Antibody Fv designs against a Phenylobacterium MoaD/ThiS family protein

The binder covers a face of this MoaD/ThiS family protein, from an unclassified Phenylobacterium, where hydrophobic strand residues are bordered by charged and polar loops and a little helix. Structures and binding outcomes are all computed, and nothing was measured experimentally.

Target, possibly one domain of the protein: MTSDSVDLAEPPRARAGAIARVLFFGRLADLFGRSMSVIIPAEGCAVSDLRIRIAATVEGGAEALGQPGVRVAVDQLMACGDPWVSPGQDVAFLPAFSGG

Starting Fv: VH: QVQLQQPGAELVKPGASVKLSCKASGYNKGLVYNHWVKQRPGHGLEWIGEIFASFGVINYNEKIQKKATLTADKSSSTAFMQLSSLTSEDSAVYYCAREEIVSQNTVWGAGTTVTVSS VL: DILLTQSPAILSVSPGERVSFSCRASQSVRDQLHWYQQRTNGSPRLLIKYASTSASGIPSRFSGSGSGTDFTLSINSVESEDIANYYCQQDYTTPLTFGSGTKLEIK

In silico complex, binder last:
Amino acid sequence: MTSDSVDLAEPPRARAGAIARVLFFGRLADLFGRSMSVIIPAEGCAVSDLRIRIAATVEGGAEALGQPGVRVAVDQLMACGDPWVSPGQDVAFLPAFSGG
Amino acid sequence: QVQLQQPGAELVKPGASVKLSCKASGYNKGLVYNHWVKQRPGHGLEWIGEIFASFGVINYNEKIQKKATLTADKSSSTAFMQLSSLTSEDSAVYYCAREEIVSQNTVWGAGTTVTVSS
Amino acid sequence: DILLTQSPAILSVSPGERVSFSCRASQSVRDQLHWYQQRTNGSPRLLIKYASTSASGIPSRFSGSGSGTDFTLSINSVESEDIANYYCQQDYTTPLTFGSGTKLEIK
């Protein structure tokens, strides 16, 4: 929203948040809904930061997202480590499934 | 712009099955739900289910008798719904809808009119 | 299941009047409430997504408001082409549900 009127060739300044659209499947959807708009920094954030923001929206959210086997996909690719999420990307949280 | 193509009409006998198609035309990458919705003459809209093919997720409306089986063929950009054990109660217009997650745009087909007659 | 109650069943107004459609959810759906128009013999057409955001190509006379359980669709100056049934729909949780609809008539 607000940006200084000073136009310097410097590193980007912090700006008003952007929206990431997050999908939930299985029992996660029962708790968080099928999807959620999450405010994130305009430059994006790590999935771990996104997870914290999501967990804060619902009582029991941190426990639910922290269950073993919960997986994250960014732009349809299952995440390894803690990938970066940019505004406009698809993020999905999937519960563990036993068996095939 | 994505458009959804559905056959206009299907006439079937009681007890038979029918497989309805919903073909997406136009280029679209991204996460989508393919939804199916029933509308009987003079009635409102009833959600049947959804398929999220990218992750193999299928959800059905558990509050109605299960008649539908949802599938999708990514190579042809076509979603399918098979309706089984048809009765006169299944005579309706069946719409498909494509929900694009990132754009938040939803496109509807023109619907297929299924008539179950003896 | 989340029940969406629309009232009234029929709205009858003159051209140029402002009209409002009401939708009440049986539990909070946050902002995940959408509005559709369906003309006779037509397919549903998305008007308003996420309570208040206009869908692509929708005339500016349509607007939406509300959150949680109480939602309103408004047309600020009704035109004859607006004769249709109007439905609210939630996608917060499965099963997805629609309201029973409100029919708009022009006097």

Numbering is sequential along each chain. The heavy chain lies over target L23, F25, A73, M78, A92 and L94, reaching Q76 and D90. The light chain meets target R21 and the stretch from F32 to S35, and both chains contact target R34. Each design is built on and compared with the reference, the best design so far.

1. Heavy I101L, in CDR-H3, ranks worse than the starting design. Leucine lies against target L23 just as isoleucine does, while light R30 loses its hydrogen bond to the target S35 backbone. The local contacts do not explain the result.

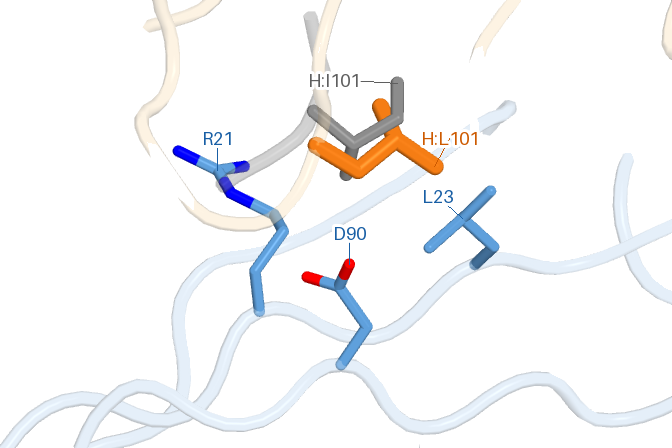
Heavy I101L near target R21, L23 and D90, with the old side chain gray, the new one orange and target residues blue. Dashes in these pictures mark polar contacts in a single prediction; the text counts only contacts that most of the models share.

2. Heavy F55L with light Y92R is predicted to be strongly deleterious. In the reference, heavy F55 in CDR-H2 covers target F25, A73, M78, A92 and L94, while light Y92 in CDR-L3 rests on target G33 and makes a main-chain hydrogen bond with R34. The new complex cannot be placed reliably. Leucine may cover the hydrophobic patch less fully, but neither substitution is isolated here.

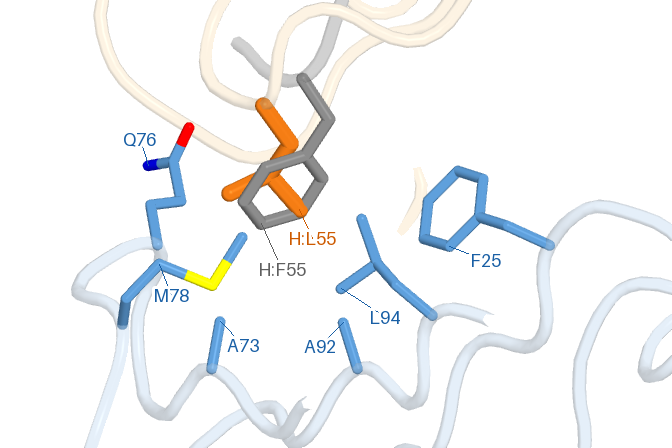
Heavy F55L with target F25, A73, Q76, M78, A92 and L94.

3. Heavy G30E with light T94D ranks far worse. Heavy G30 in CDR-H1 only grazes target Q76 and D90, as light T94 in CDR-L3 does target R34. No dependable binding geometry emerges afterward. Repulsion from target D90 or lost glycine flexibility could matter, though the substitutions cannot be separated.

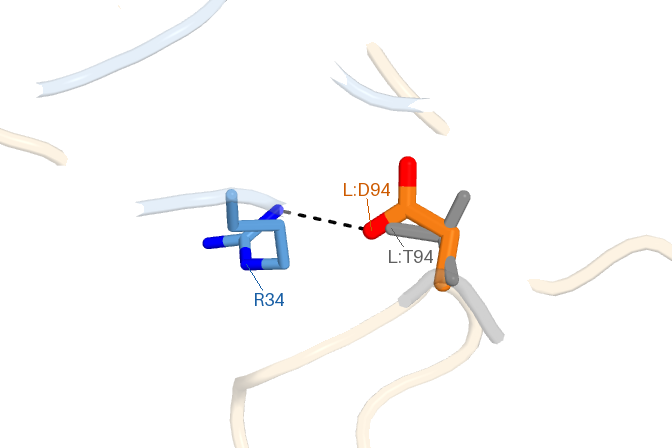
Light T94D beside target R34.

4. Light R30K with light Y50L is expected to hurt. Light R30 in CDR-L1 hydrogen-bonds to the backbone of target F32 and S35, and light Y50 in CDR-L2 lies against target R21 and hydrogen-bonds to it. The new placement is uncertain. Lysine has fewer donors than arginine and leucine lacks a hydroxyl, so either could contribute.

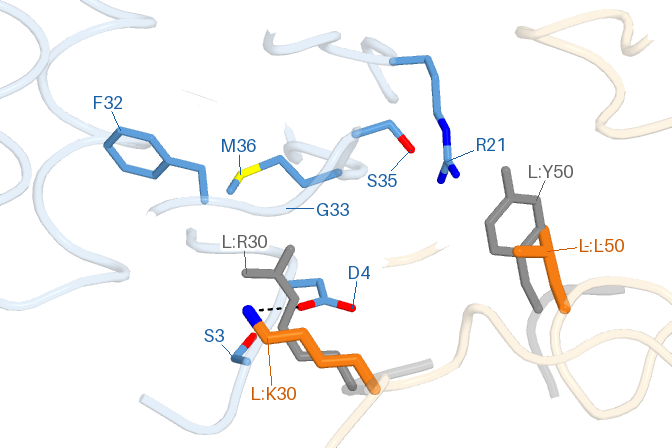
Light R30K and Y50L near target R21, F32, G33, S35 and M36.

5. Heavy S54T with heavy V102R is predicted to stabilize the complex. At heavy 54 in CDR-H2, a hydrogen bond to target Q76 gives way to packing against it. In CDR-H3, valine merely rests on target G88 and D90, whereas arginine forms salt bridges with D75 and D90 and hydrogen-bonds to the G88 backbone. Light R30 loses its bond to target S35. Charge pairing is a plausible cause, but the credit belongs to the pair, and both carry forward into the new reference.

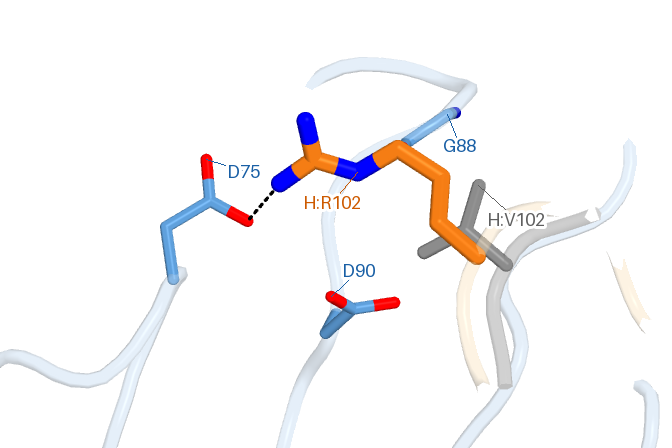
Heavy V102R with target D75, G88 and D90.

6. Light Y92R is less likely to bind, by the model. Arginine keeps the contact with target G33 and the main-chain bond to R34. However, light Q32 loses its hydrogen bond to target S35, and light D91 its backbone bond to target R34. The tyrosine ring may help position these neighbors.

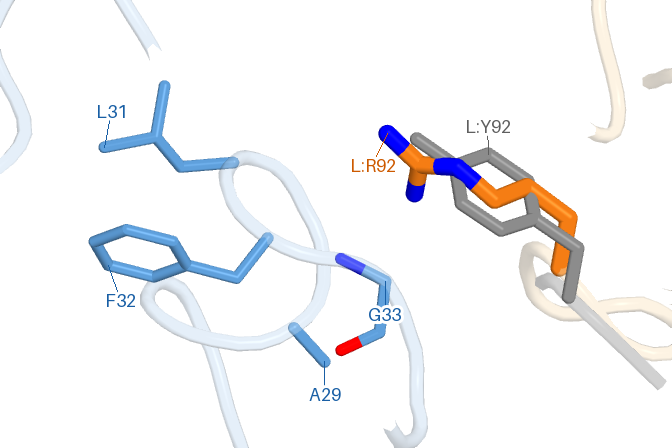
Light Y92R near target A29, L31, F32 and G33.

7. Heavy L31H with heavy I101L is predicted to be neutral. Histidine in CDR-H1 keeps leucine's contacts with target Q76 and D90 and adds D75, while heavy 101 stays against target L23 and D90. Heavy T54 gains a hydrogen bond to target Q76, but heavy R102 loses its salt bridge with target D90. Gains and losses may cancel, and neither substitution is kept.

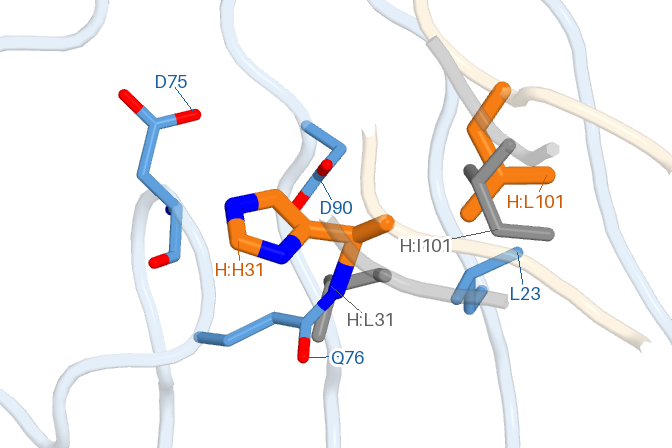
Heavy L31H and I101L with target L23, D75, Q76 and D90.

8. Heavy Y33W, in CDR-H1, is predicted to destabilize the complex. Tyrosine lies against target R34, whereas tryptophan contacts target F25 instead. The new aromatic contact apparently does not repay the lost support for the arginine.

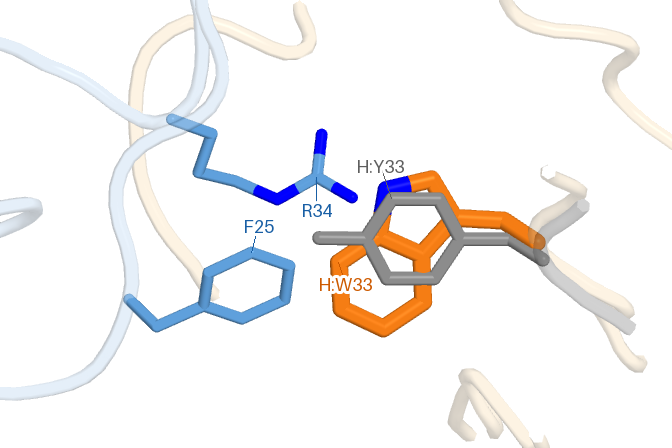
Heavy Y33W with target F25 and R34.

9. Light T93K, in CDR-L3, is expected to help. Threonine only brushes target R34. The longer lysine lies along target G33 and donates a hydrogen bond to the backbone of target D30, which probably puts an underused position to work. This design becomes the reference.

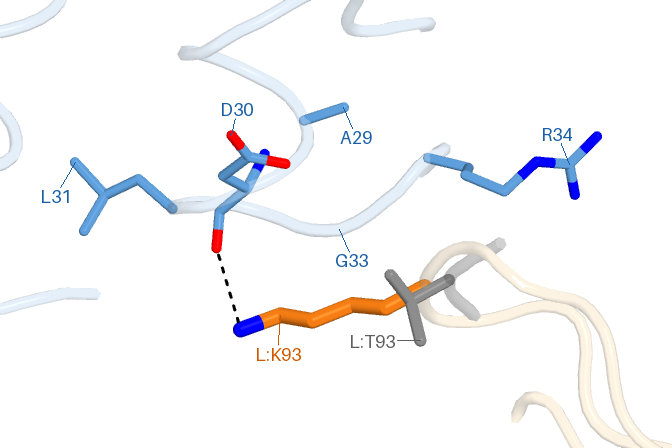
Light T93K near target A29, D30, L31, G33 and R34.

10. Heavy E50A, in CDR-H2, is much less likely to bind, by the model. The salt bridge with target R34 disappears, and alanine makes no lasting contact. Heavy Q104 also replaces light Y50 as the hydrogen-bond partner of target R21. The result suggests that R34 needs this countercharge even with light D91 present.

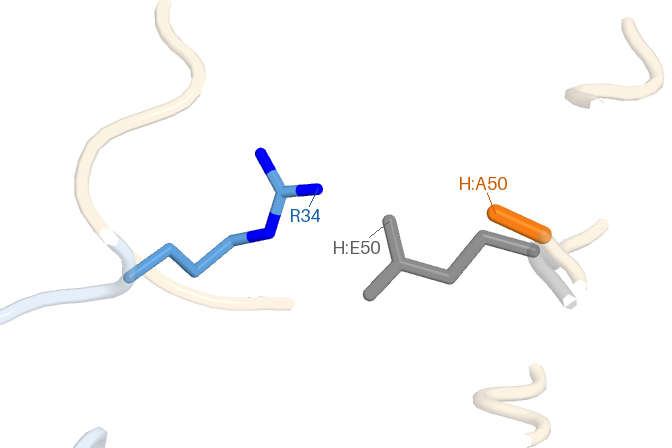
Heavy E50A beside target R34.

11. Light L96N, in CDR-L3, is predicted to destabilize the complex severely. Leucine sits against target R34, which asparagine scarcely reaches. Light D91 trades its backbone hydrogen bond to that arginine for packing, and light T94 loses the contact it has with it in the reference. A nonpolar wall probably helps seat R34 among its acidic partners.

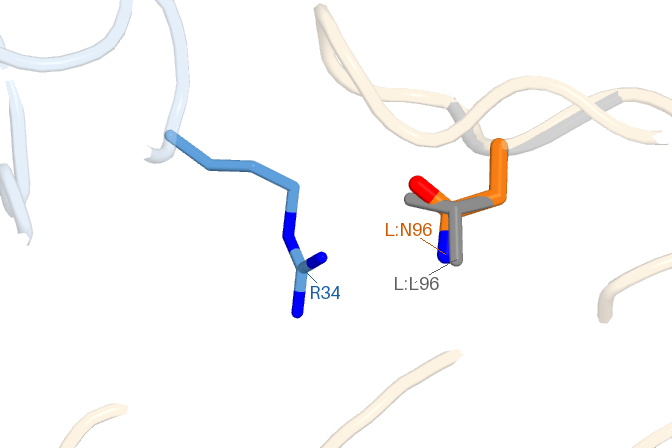
Light L96N beside target R34, with the old binder superposed on the new pose.

12. Heavy Y33F with heavy T54D ranks worse. Phenylalanine retains target R34 and adds L23 and F25, but aspartate largely gives up threonine's contact with target Q76. Heavy L31 gains target D75, heavy F55 loses target A92, and heavy R102 loses its bridge to target D90. An acid near the target's aspartates may be unfavorable, though the missing tyrosine hydroxyl could also matter.

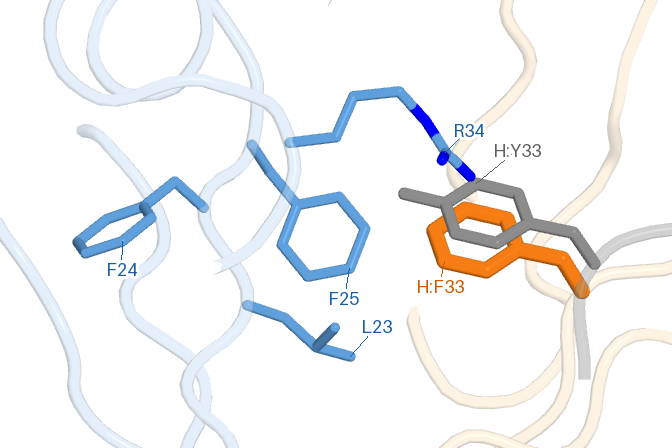
Heavy Y33F with target L23, F24, F25 and R34.

13. Light R30N is predicted to be deleterious. Arginine hydrogen-bonds to the target F32 backbone, while asparagine finds no consistent partner, presumably because it is too short. Light T94 also slips off target R34.

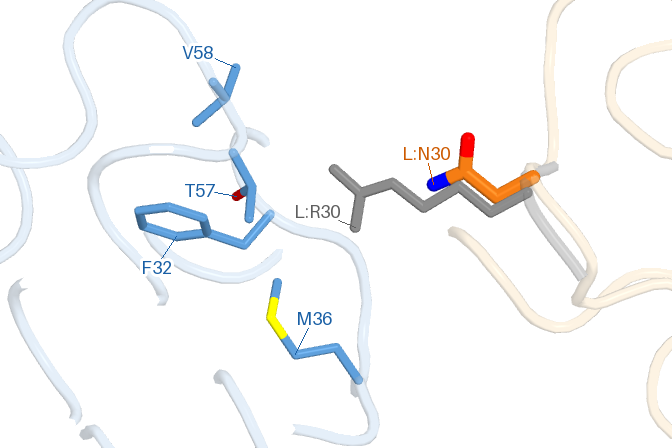
Light R30N near target F32, M36, T57 and V58.

14. Heavy L31N is more likely to bind, by the model. Where leucine rests on target Q76 and D90, asparagine hydrogen-bonds to D90 and the D75 backbone. Heavy I101 gains contact with target D90, although heavy R102 loses its salt bridge there. A compact amide seems to suit this polar edge, and the design becomes the reference.

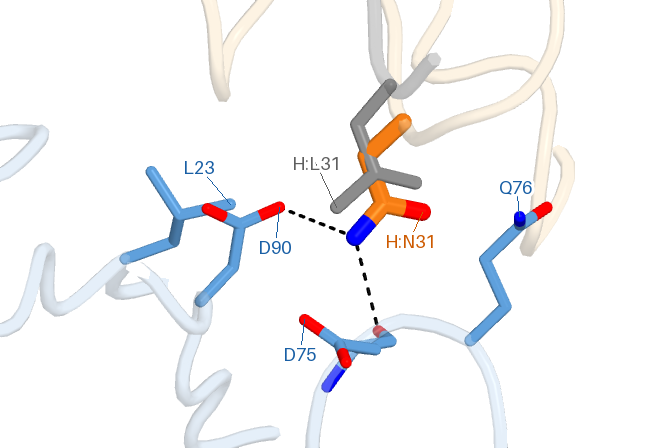
Heavy L31N with target L23, D75, Q76 and D90.

15. Heavy N31E is expected to hurt. The hydrogen bonds to target D75 and D90 vanish, leaving glutamate against Q76. The likely reason is that it lacks a side-chain donor and brings negative charge toward the aspartates.

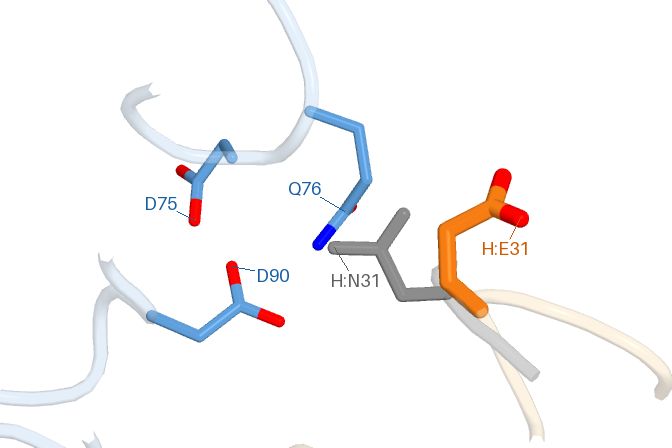
Heavy N31E with target D75, Q76 and D90.

16. Heavy N105S, in CDR-H3, ranks about level with the reference. Neither side chain engages the target consistently, which fits the lack of effect, and asparagine stays.

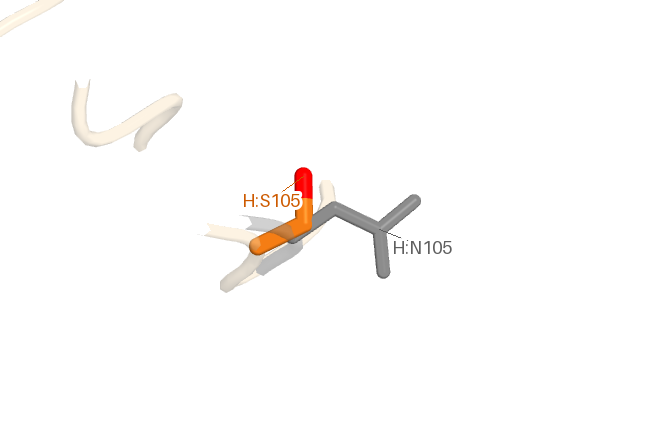
Heavy N105S, with no target residue close enough to be drawn.

Design 14 is the best overall, carrying heavy L31N, S54T and V102R and light T93K. It ranks far better than the start, and its interface is predicted with confidence.

Final Fv: VH: QVQLQQPGAELVKPGASVKLSCKASGYNKGNVYNHWVKQRPGHGLEWIGEIFATFGVINYNEKIQKKATLTADKSSSTAFMQLSSLTSEDSAVYYCAREEIRSQNTVWGAGTTVTVSS VL: DILLTQSPAILSVSPGERVSFSCRASQSVRDQLHWYQQRTNGSPRLLIKYASTSASGIPSRFSGSGSGTDFTLSINSVESEDIANYYCQQDYKTPLTFGSGTKLEIK

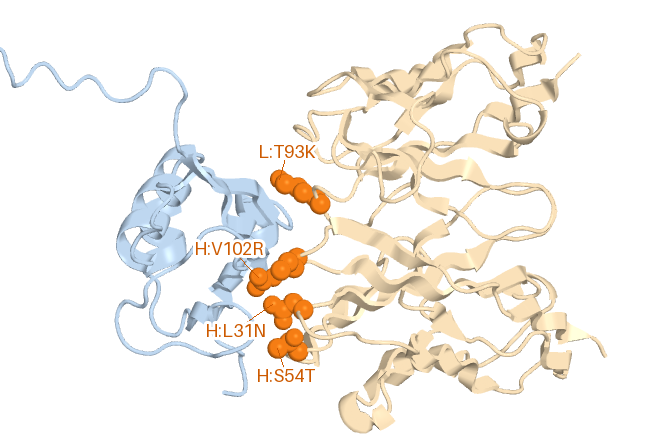
The final complex, with the target pale blue, the binder pale orange and side chains that differ from the start as orange spheres.

The predictions favor, above all, a pocket for target R34 that combines charge with packing. In the final model, heavy E50, heavy E99 and light D91 supply acids, while heavy Y33 and light T94 and L96 form the walls. Removing the acid at heavy 50 or putting asparagine at light 96 carries a large predicted cost, and tryptophan at heavy 33 a more moderate one.

The target's hydrophobic strands are covered by heavy F52, F55, V57 and I101. Isoleucine is favored over leucine at heavy 101, while the case for an aromatic at heavy 55 rests on its contacts and a paired substitution.

Around target D75 and D90, the predictions favor donors and positive charge: asparagine at heavy 31 and arginine at heavy 102, the latter tested only with heavy T54. Added acids are best avoided on this edge. Along target D30 to S35, they favor long donors that reach the backbone, light R30 and K93, with tyrosine retained at light 92 and light Q32 and Y50 left to hydrogen-bond with target S35 and R21, respectively.